User: How can an antibody grip a surface where exposed hydrophobic side chains lie among charged groups and loop backbone? The target is the mannitol-specific phosphotransferase enzyme IIA component of Staphylococcus aureus.

Target: SELFSNDNIFLNVNVNSQNEAIEKAGKALVDSGAVTDAYIQAMKDREQVVSTFMGNGLAIPHGTDEAKTNVIHSGLTLLQIPEGVDWDGEVVKVVVGIAGKDGEHLDLLSKIAITFSEEENVDRIVQAKSAEEIKQVFEEADA

Starting antibody Fv: VH: QVQLVQSGAEVKKPGASVKVSCKASGYSFTSYTYHWVRQAPGQGLEWMGYIIATLDTQKYNEKFRGKATMTSDTSASTAYMELSSLRSDDTAVYYCARGQDLPGGLDYWGQGTTVTVSS VL: DIVMTQSPSTLSASVGDRVTITCKASQDVYKRFAWYQQKPGKAPKLLISDATKLQSGVPSRFSGSGSGTEFTLTISSLQPDDFATYFCQQQDLLSLTFGQGTKLEIK

Modelled complex:
């Protein structure tokens, strides 16, 4: 299915910290029915093991291996944070929260990596004024 | 116990093909990626690509695109790699390895399969 | 492609020595980095993931450090079982690259 819809893209998000960004991404995954509430803490725990900062203003918080039992179905959420948020000394402007079962999160990560490997695409996503513009960037990169 | 067991050594002539198997046991096969790594005699390690079994999705090192074909059989908990149009410089040990959470490294390896291509 | 360059290519040392192996990446790989040990005729064994995370069952005399473009594997007091070839490796979401290897030999 499609990576993103209007229901899992959040524009102009303001957060004051890494933890707040992770919590908002996790809450969106909970609200979509993809994960249980416990998944949010698992995402914070996973970040403490090794940061999910991928470069180019992108972070991809997801849960620990132990948190697979908290995943109901695969899910994504994208937070556009134009003002940026500190991520252990780096500036993050896009947070993609990820949940997946049975290797599905790895496929989702791969598709996101293709898109974010081009700085042009990152700039387009950060500057987008609608969820539709963000979806277009992913559709063009996936083609 | 987590285990990856590969098929036995193969001797082939140039132009032939070979299919190497990698059978997993002791864990849920579908929860991981399966990587293939080549080591020519006296040489270092060379990553060939991986497969995500449940999605039948592969990522190849571009050097091996068209040369290697990675597949899996989830009912048999087995990953496969087929090499086509073998040449003498394909002589190597071929390893399968299980991928951890990214970026987690390759935590379990098969014993390796020696493929010898002789003219 | 990201090139991983190890130094030295060969290292001779005695039991009890402190040894250091270095790996340099051609571009920033953050902490997406691992170390492996390989003995003759055997598969590689993962020692350290995420630049510094010691794998279960690996002796505490092994440690990893670094981030970005320069990484170090240290063995604090060399044991007979440690004579082997060591490989560094980076992994981004699209590819995986090994260094050329460092052979650690008994002096």
């Amino acid at each position: 299915s499609e990576l993103f819809s209007n229901d899992n893209i959040f524009l102009n998000v303001n957060v004051n910290s890494q933890n707040e960004a992770i919590e908002k991404a996790g809450k969106a995954l909970v609200d979509s029915g993809a994960v249980t509430d416990a998944y949010i803490q698992a995402m914070k725990d996973r970040e403490q093991v090794v940061s999910t900062f991928m470069g180019n203003g992108l972070a991809i918080p997801h849960g620990t291996d132990e948190a697979k039992t908290n995943v109901i179905h695969s899910g994504l959420t994208l937070l556009q944070i134009p003002e940026g948020v500190d991520w252990d000394g780096e500036v993050v402007k896009v947070v993609v929260g990820i949940a997946g079962k049975d290797g599905e999160h790895l496929d989702l990560l791969s598709k996101i990596a293709i898109t974010f490997s081009e700085e042009e695409n990152v700039d387009r996503i950060v500057q987008a004024k609608s969820a539709e513009e963000i979806k277009q960037v992913f559709e063009e990169a996936d083609a | 116990q987590v285990q990856l067991v590969q098929s036995g050594a193969e001797v082939k002539k140039p132009g032939a093909s070979v299919k190497v198997s990698c059978k997993a046991s002791g864990y849920s096969f579908t929860s991981y990626t399966y990587h293939w790594v080549r080591q020519a005699p006296g040489q270092g390690l060379e990553w060939m690509g991986y497969i995500i079994a449940t999605l039948d999705t592969q990522k190849y090192n571009e050097k091996f695109r068209g040369k290697a074909t990675m597949t899996s059989d989830t009912s048999a908990s087995t990953a496969y790699m087929e090499l086509s149009s073998l040449r003498s410089d394909d002589t190597a040990v071929y390893y399968c390895a299980r991928g951890q959470d990214l970026p987690g490294g390759l935590d379990y390896w098969g014993q390796g399969t020696t493929v010898t291509v002789s003219s | 492609d990201i090139v991983m360059t190890q130094s030295p290519s060969t290292l001779s040392a005695s039991v009890g020595d402190r040894v250091t192996i270095t790996c340099k990446a051609s571009q920033d790989v953050y902490k997406r980095f691992a170390w492996y040990q390989q003995k003759p005729g055997k598969a590689p064994k993962l020692l350290i993931s995420d630049a510094t995370k010691l794998q279960s069952g690996v002796p505490s005399r092994f440690s990893g450090s670094g981030s970005g473009t320069e990484f170090t594997l240290t063995i604090s007091s060399l044991q007979p079982d440690d004579f082997a070839t060591y490989f560094c490796q980076q992994q981004d979401l699209l590819s995986l690259t090994f260094g050329q290897g460092t052979k650690l030999e008994i002096k």

Model: It has to cover the greasy patches while giving partners to the polar groups it buries. All structures and outcomes here are computed predictions, with no binding measured. Binder residues carry HC or LC, for heavy or light chain, and the rest are the target's. Numbering is sequential along each chain.

User: HC Pro103 has no steady contact, and LC Arg32 rests on Met54. Does swapping HC Pro103 to Leu and LC Arg32 to Lys reduce affinity?

Model: No, predicted affinity rises, and both swaps are kept. The leucine packs against Thr52 and Met54, while the lysine holds Met54 and hydrogen-bonds to its backbone. Fuller coverage of this methionine probably helps, though neither swap is isolated.

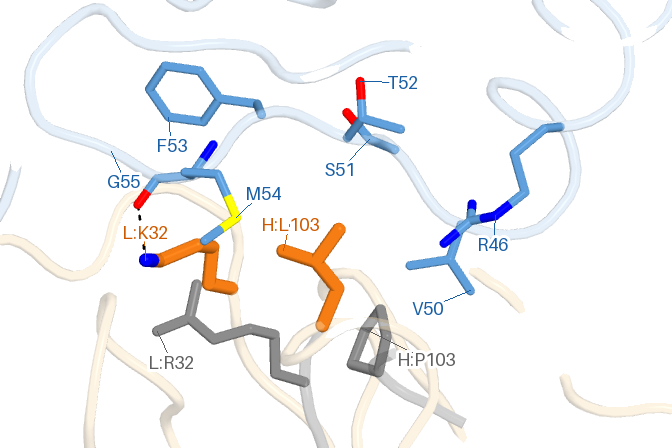
HC Pro103 to Leu and LC Arg32 to Lys near Thr52 and Met54, with old side chains gray, new ones orange and target residues blue. The close-ups each come from a single predicted structure, whose polar contacts are dashed; the description keeps to bonds found in a majority of the models.

User: HC Gln100 lies against Arg46, HC Leu103 covers Thr52 and Met54, and HC Gly104 grazes Val50. Would you expect HC Gln100 to Trp, HC Leu103 to Asn and HC Gly104 to Val to destabilise the complex?

Model: No, predicted stability stays about the same, so none is kept. Tryptophan spans Arg46 and Asp65, asparagine only brushes Met54, and valine finds no steady partner. New hydrogen bonds elsewhere may offset the lost leucine packing.

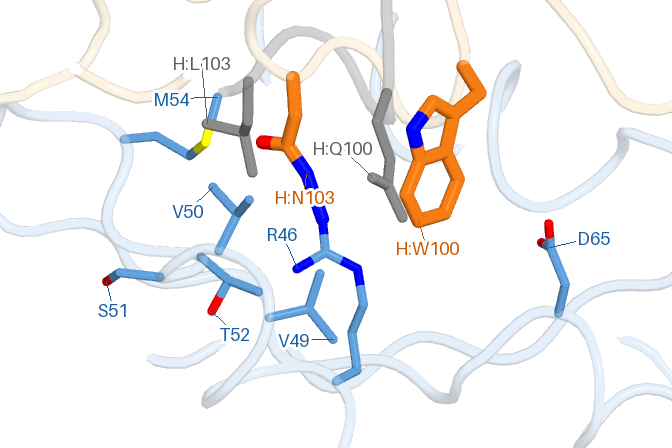
HC Leu103 to Asn and HC Gln100 to Trp near Arg46, Met54 and Asp65.

User: HC Ser31 hydrogen-bonds to Asp65, HC Ala53 has no steady contact, and HC Gln100 meets Arg46. Is binding better after HC Ser31 to Asp, HC Ala53 to Pro and HC Gln100 to Leu, or not?

Model: Not better; predicted binding is about unchanged, and the swaps are dropped. Aspartate forms a salt bridge with Lys68 but sits near the negative Asp65, so attraction and repulsion may cancel. Proline adds no contact, and leucine only skims Arg46 and Val50.

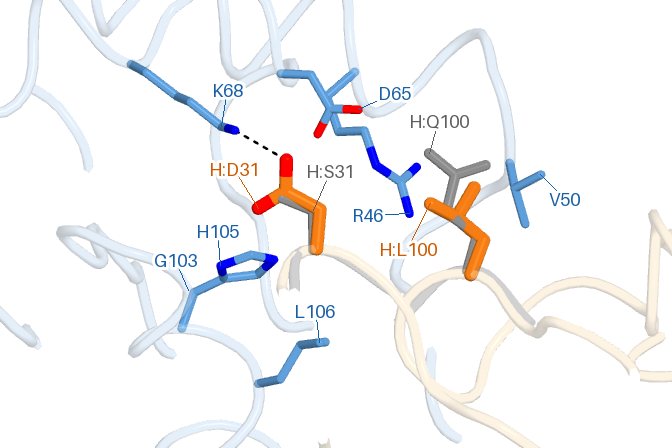
HC Ser31 to Asp and HC Gln100 to Leu near Arg46, Asp65 and Lys68.

User: HC Thr30 grazes Asp102, and HC Gln100 meets Arg46. HC Asp101 salt-bridges Arg46 and hydrogen-bonds to His62 and His105. Do HC Thr30 to His, HC Gln100 to Met and HC Asp101 to Asn give better affinity than the best design so far has?

Model: No, far poorer predicted affinity, so they are discarded. No reliable binding arrangement emerges, leaving no new contacts to interpret. Losing the salt bridge could contribute, but the cause is unresolved.

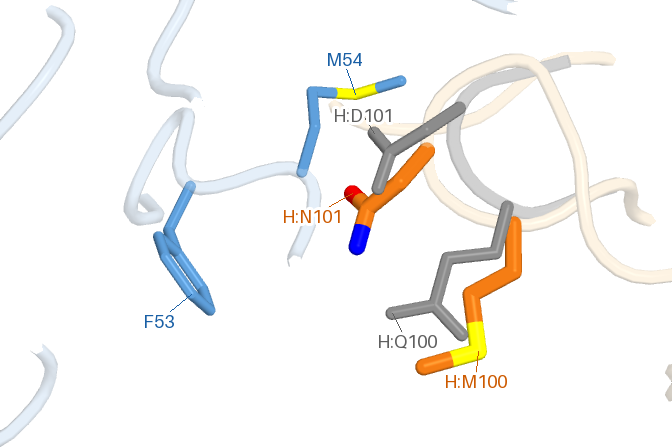
HC Asp101 to Asn and HC Gln100 to Met with Phe53 and Met54, the old binder laid onto the new pose.

User: HC Thr54 brushes Asp102 and Gly103, HC Leu103 covers Thr52 and Met54, and LC Tyr30 lies on Phe53, Gly55 and Glu90. With HC Thr54 to Tyr, HC Leu103 to Asn and LC Tyr30 to Trp, is the binder stronger or weaker?

Model: Weaker, as modelled, so it is set aside. Both new rings reach further, tyrosine to Glu104 and tryptophan to Asn56, but asparagine loses contact and HC Asp101 loses its His105 bond. The added bulk may shift the binder's seating.

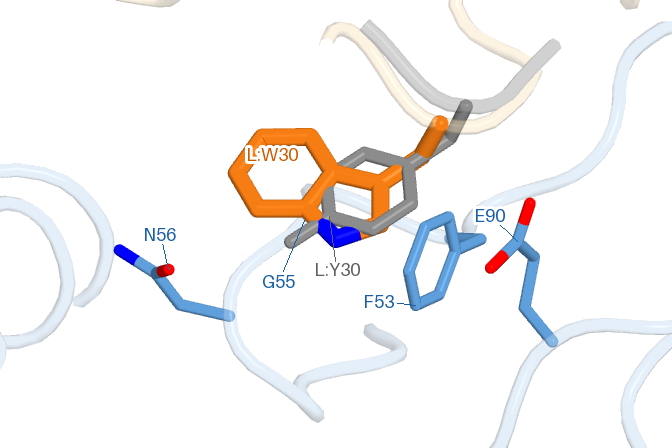
LC Tyr30 to Trp near Phe53, Gly55, Asn56 and Glu90.

User: HC Gly104 grazes Val50, LC Tyr30 covers Phe53, Gly55 and Glu90, and LC Leu93 touches Met54, Phe116 and Ser117. Do HC Gly104 to Phe, LC Tyr30 to Arg and LC Leu93 to Phe reduce affinity?

Model: Yes, predicted affinity falls, and none stays. Arginine pairs with Glu119 but leaves Gly55. LC Phe93 spreads further, while HC Phe104 only grazes Val50. Hydrogen bonds to the backbone of Met54 and Val49 disappear, perhaps outweighing the extra packing.

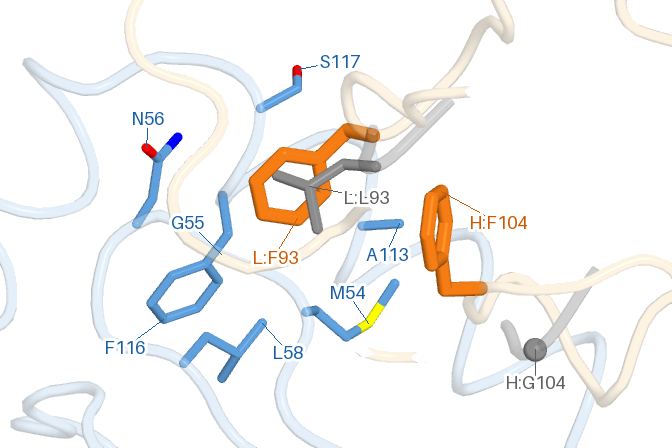
LC Leu93 to Phe and HC Gly104 to Phe, with Met54, Ala113 and Phe116.

User: HC Ile52 rests on Leu106, HC Leu103 on Thr52 and Met54, and LC Tyr30 on Phe53, Gly55 and Glu90. Would you expect HC Ile52 to Leu, HC Leu103 to Met and LC Tyr30 to His to destabilise the complex?

Model: Yes, the complex is predicted to be less stable, so they are dropped. Leucine keeps Leu106, methionine adds Ile60, and histidine hydrogen-bonds to Glu90 but leaves Gly55. The smaller ring may cover that loop less well, though these contacts give no clear explanation.

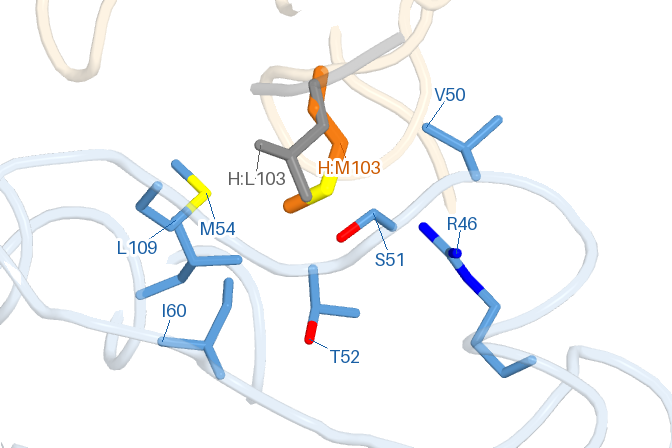
HC Leu103 to Met near Thr52, Met54 and Ile60.

User: HC Leu55 leans on Asp107, HC Gln100 on Arg46, and HC Leu103 on Thr52 and Met54. Do HC Leu55 to Gly, HC Gln100 to Leu and HC Leu103 to Pro give better affinity?

Model: No, about equal predicted affinity, and the best design so far stands. All three new residues make faint contact at most. HC Thr54 now hydrogen-bonds to Asp107, and this polar partner for the acid may compensate.

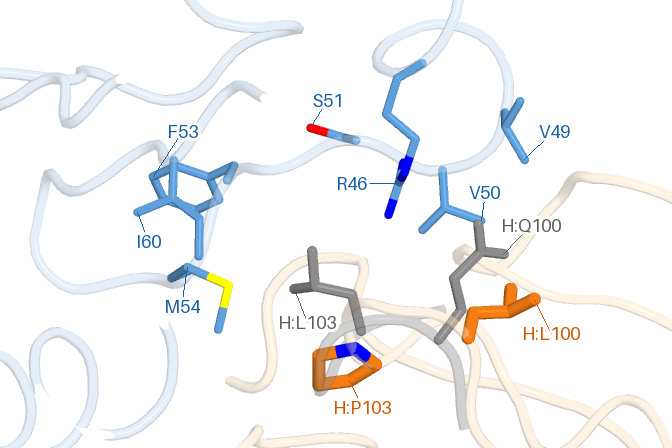
HC Leu103 to Pro and HC Gln100 to Leu near Arg46, Val50 and Met54.

User: HC Thr30 skims Asp102, Gly103 and Leu106, HC Ser31 bonds to Asp65, and HC Leu55 leans on Asp107. Is binding better after HC Thr30 to Ile, HC Ser31 to Asp and HC Leu55 to Ser, or not?

Model: Better, yes, in the prediction, and all three carry forward. Isoleucine packs against Asp102, aspartate salt-bridges Lys68, and serine hydrogen-bonds to Asp107. A hydroxyl plausibly suits that carboxylate better than leucine does. The same aspartate appears in an earlier neutral step, so it cannot take the credit alone.

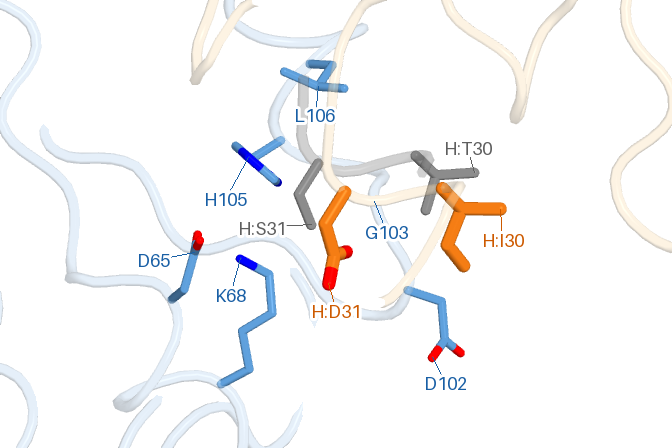
HC Ser31 to Asp and HC Thr30 to Ile near Lys68 and Asp102.

User: HC Ile30 touches Asp102, HC Asp101 engages Arg46 and His62, and LC Lys53 bonds to the backbone of Gln48 and Val49. With HC Ile30 to Lys, HC Asp101 to Gln and LC Lys53 to Tyr, is the binder stronger or weaker?

Model: Neither; it is predicted about on par and is not kept. Lysine retains Asp102, glutamine bonds to the Ser110 backbone, and tyrosine covers Val49 and Val50. The Arg46 salt bridge thus seems replaceable when other contacts form.

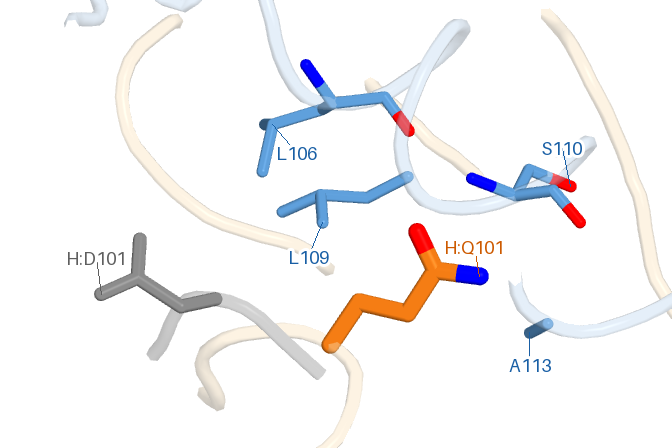
HC Asp101 to Gln near Leu109 and Ser110, the old binder laid onto the new pose.

User: HC Ile30 touches Asp102, HC Thr54 touches Gly103, and LC Asp50 sits on Val50 while bonding to the Ser51 backbone. Do HC Ile30 to His, HC Thr54 to Glu and LC Asp50 to Tyr reduce affinity?

Model: Yes, computed affinity drops, so they are discarded. Histidine keeps Asp102, but glutamate lands near Glu104, and tyrosine packs without the Ser51 bond. Charge repulsion and the missing bond are both plausible costs.

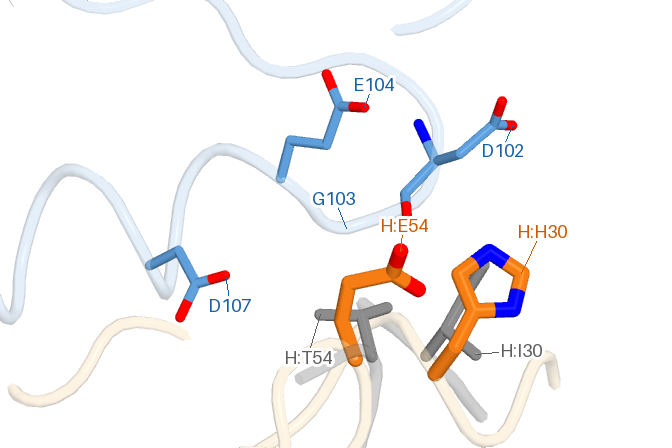
HC Thr54 to Glu and HC Ile30 to His near Asp102, Gly103 and Glu104.

User: HC Ser55 bonds to Asp107, LC Tyr30 covers Phe53, Gly55 and Glu90, and LC Asp50 holds Val50 and Ser51. Would you expect HC Ser55 to His, LC Tyr30 to Gln and LC Asp50 to Lys to destabilise the complex?

Model: Yes, the predicted loss is large, and none survives. Histidine keeps the Asp107 bond, glutamine trades Glu90 for the Asn56 backbone, and lysine engages Ser51 and Asp88. Losing the aromatic ring and backbone bonds to Met54 and Gln48 may matter, but the contacts don't explain so large a drop.

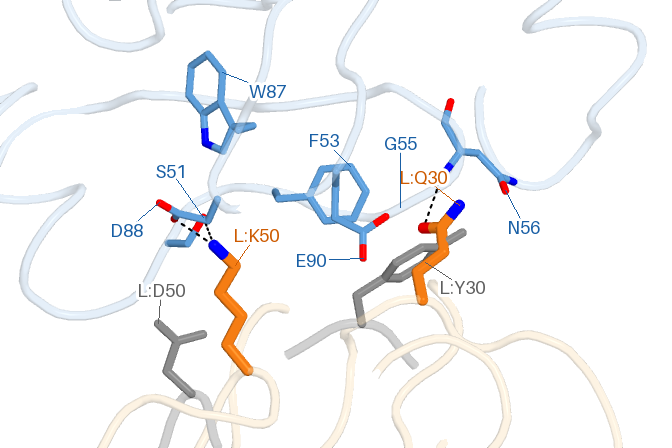
LC Tyr30 to Gln and LC Asp50 to Lys near Ser51, Phe53, Asn56 and Asp88.

User: HC Asp31 pairs with Lys68, HC Ala53 has no steady partner, and HC Leu103 covers Thr52 and Met54. Is binding better after HC Asp31 to Ser, HC Ala53 to Pro and HC Leu103 to Pro, or not?

Model: It is predicted to be worse, so they are dropped. Serine merely brushes Leu106, HC Pro53 adds no contact, and HC Pro103 keeps only Met54. Giving up the salt bridge and the Thr52 packing together probably contributes.

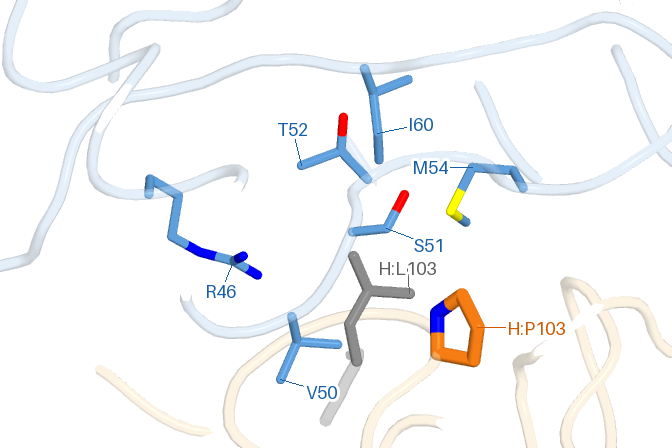
HC Leu103 to Pro near Thr52 and Met54.

User: LC Lys31 grazes Asp88, while HC Ala53 and LC Phe33 lack steady contacts. Do HC Ala53 to Pro, LC Lys31 to Arg and LC Phe33 to Leu give better affinity than the best design so far has?

Model: Yes, slightly better predicted affinity, and all are kept. Arginine hydrogen-bonds to the Asp88 backbone, perhaps thanks to its longer reach. Proline and leucine stay off the target, so any effect of theirs is likely indirect.

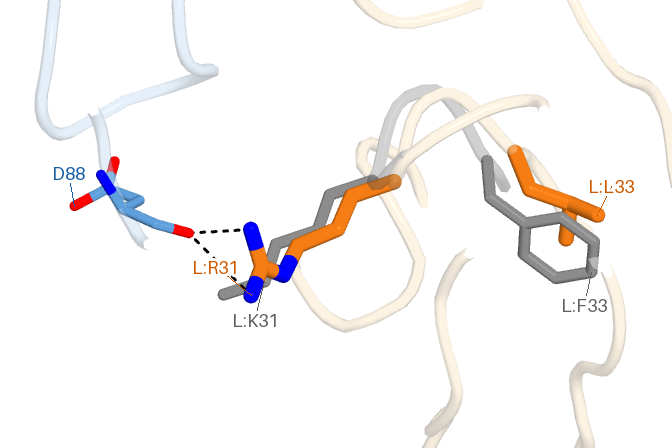
LC Lys31 to Arg and LC Phe33 to Leu, with Asp88.

User: HC Ser28 has no steady contact, and HC Thr33 rests on Leu106. With HC Ser28 to Thr and HC Thr33 to Ala, is the binder stronger or weaker?

Model: Neither, about on par as modelled, so the swaps are left out. Threonine hydrogen-bonds to Lys68 while alanine nearly loses Leu106, plausibly an even trade.

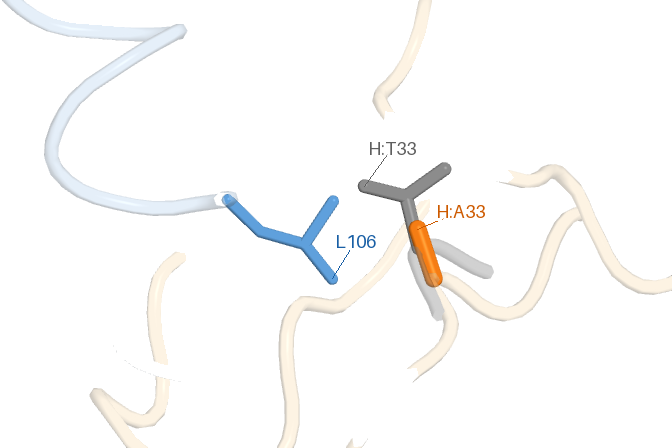
HC Thr33 to Ala beside Leu106.

User: Which design is best overall, and what does this target want?

Model: The best is this one: VH: QVQLVQSGAEVKKPGASVKVSCKASGYSFIDYTYHWVRQAPGQGLEWMGYIIPTSDTQKYNEKFRGKATMTSDTSASTAYMELSSLRSDDTAVYYCARGQDLLGGLDYWGQGTTVTVSS VL: DIVMTQSPSTLSASVGDRVTITCKASQDVYRKLAWYQQKPGKAPKLLISDATKLQSGVPSRFSGSGSGTEFTLTISSLQPDDFATYFCQQQDLLSLTFGQGTKLEIK

It carries HC Thr30 to Ile, HC Ser31 to Asp, HC Ala53 to Pro, HC Leu55 to Ser, HC Pro103 to Leu, LC Lys31 to Arg, LC Arg32 to Lys and LC Phe33 to Leu. Its predicted binding is far better than the start's, with a confidently modelled interface.

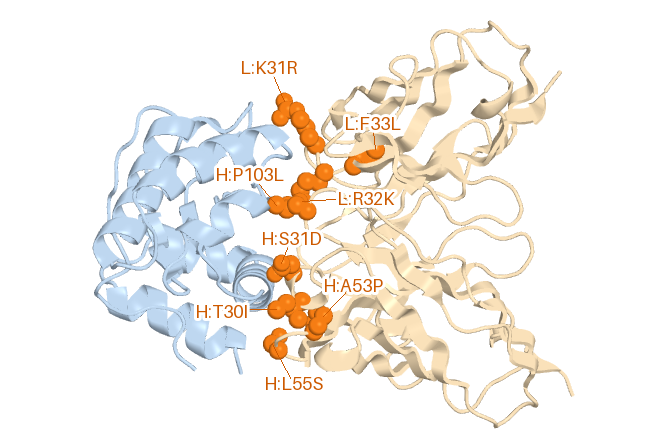
The final complex, target pale blue and binder pale orange, with changed side chains as orange spheres.

Model: The predictions favor hydrophobic cover over Met54 and the nearby helix, from HC Leu103, HC Leu102, HC Ile52, LC Leu93 and LC Leu94. Around it they favor matched polar groups: HC Asp31 for Lys68, HC Ser55 for Asp107, and LC Arg31, LC Asp50 and LC Lys53 for exposed backbone. HC Asp101 engages Arg46 and His62, although one step replaces both it and LC Lys53 at no clear cost.

They favor keeping LC Tyr30 over Phe53 and Gly55, and LC Asp50 beside Ser51, since every step replacing either fares worse. They argue against an acid beside Glu104, and against bulk that adds packing at the expense of hydrogen bonds. Because the swaps come in groups, each of these preferences remains an inference.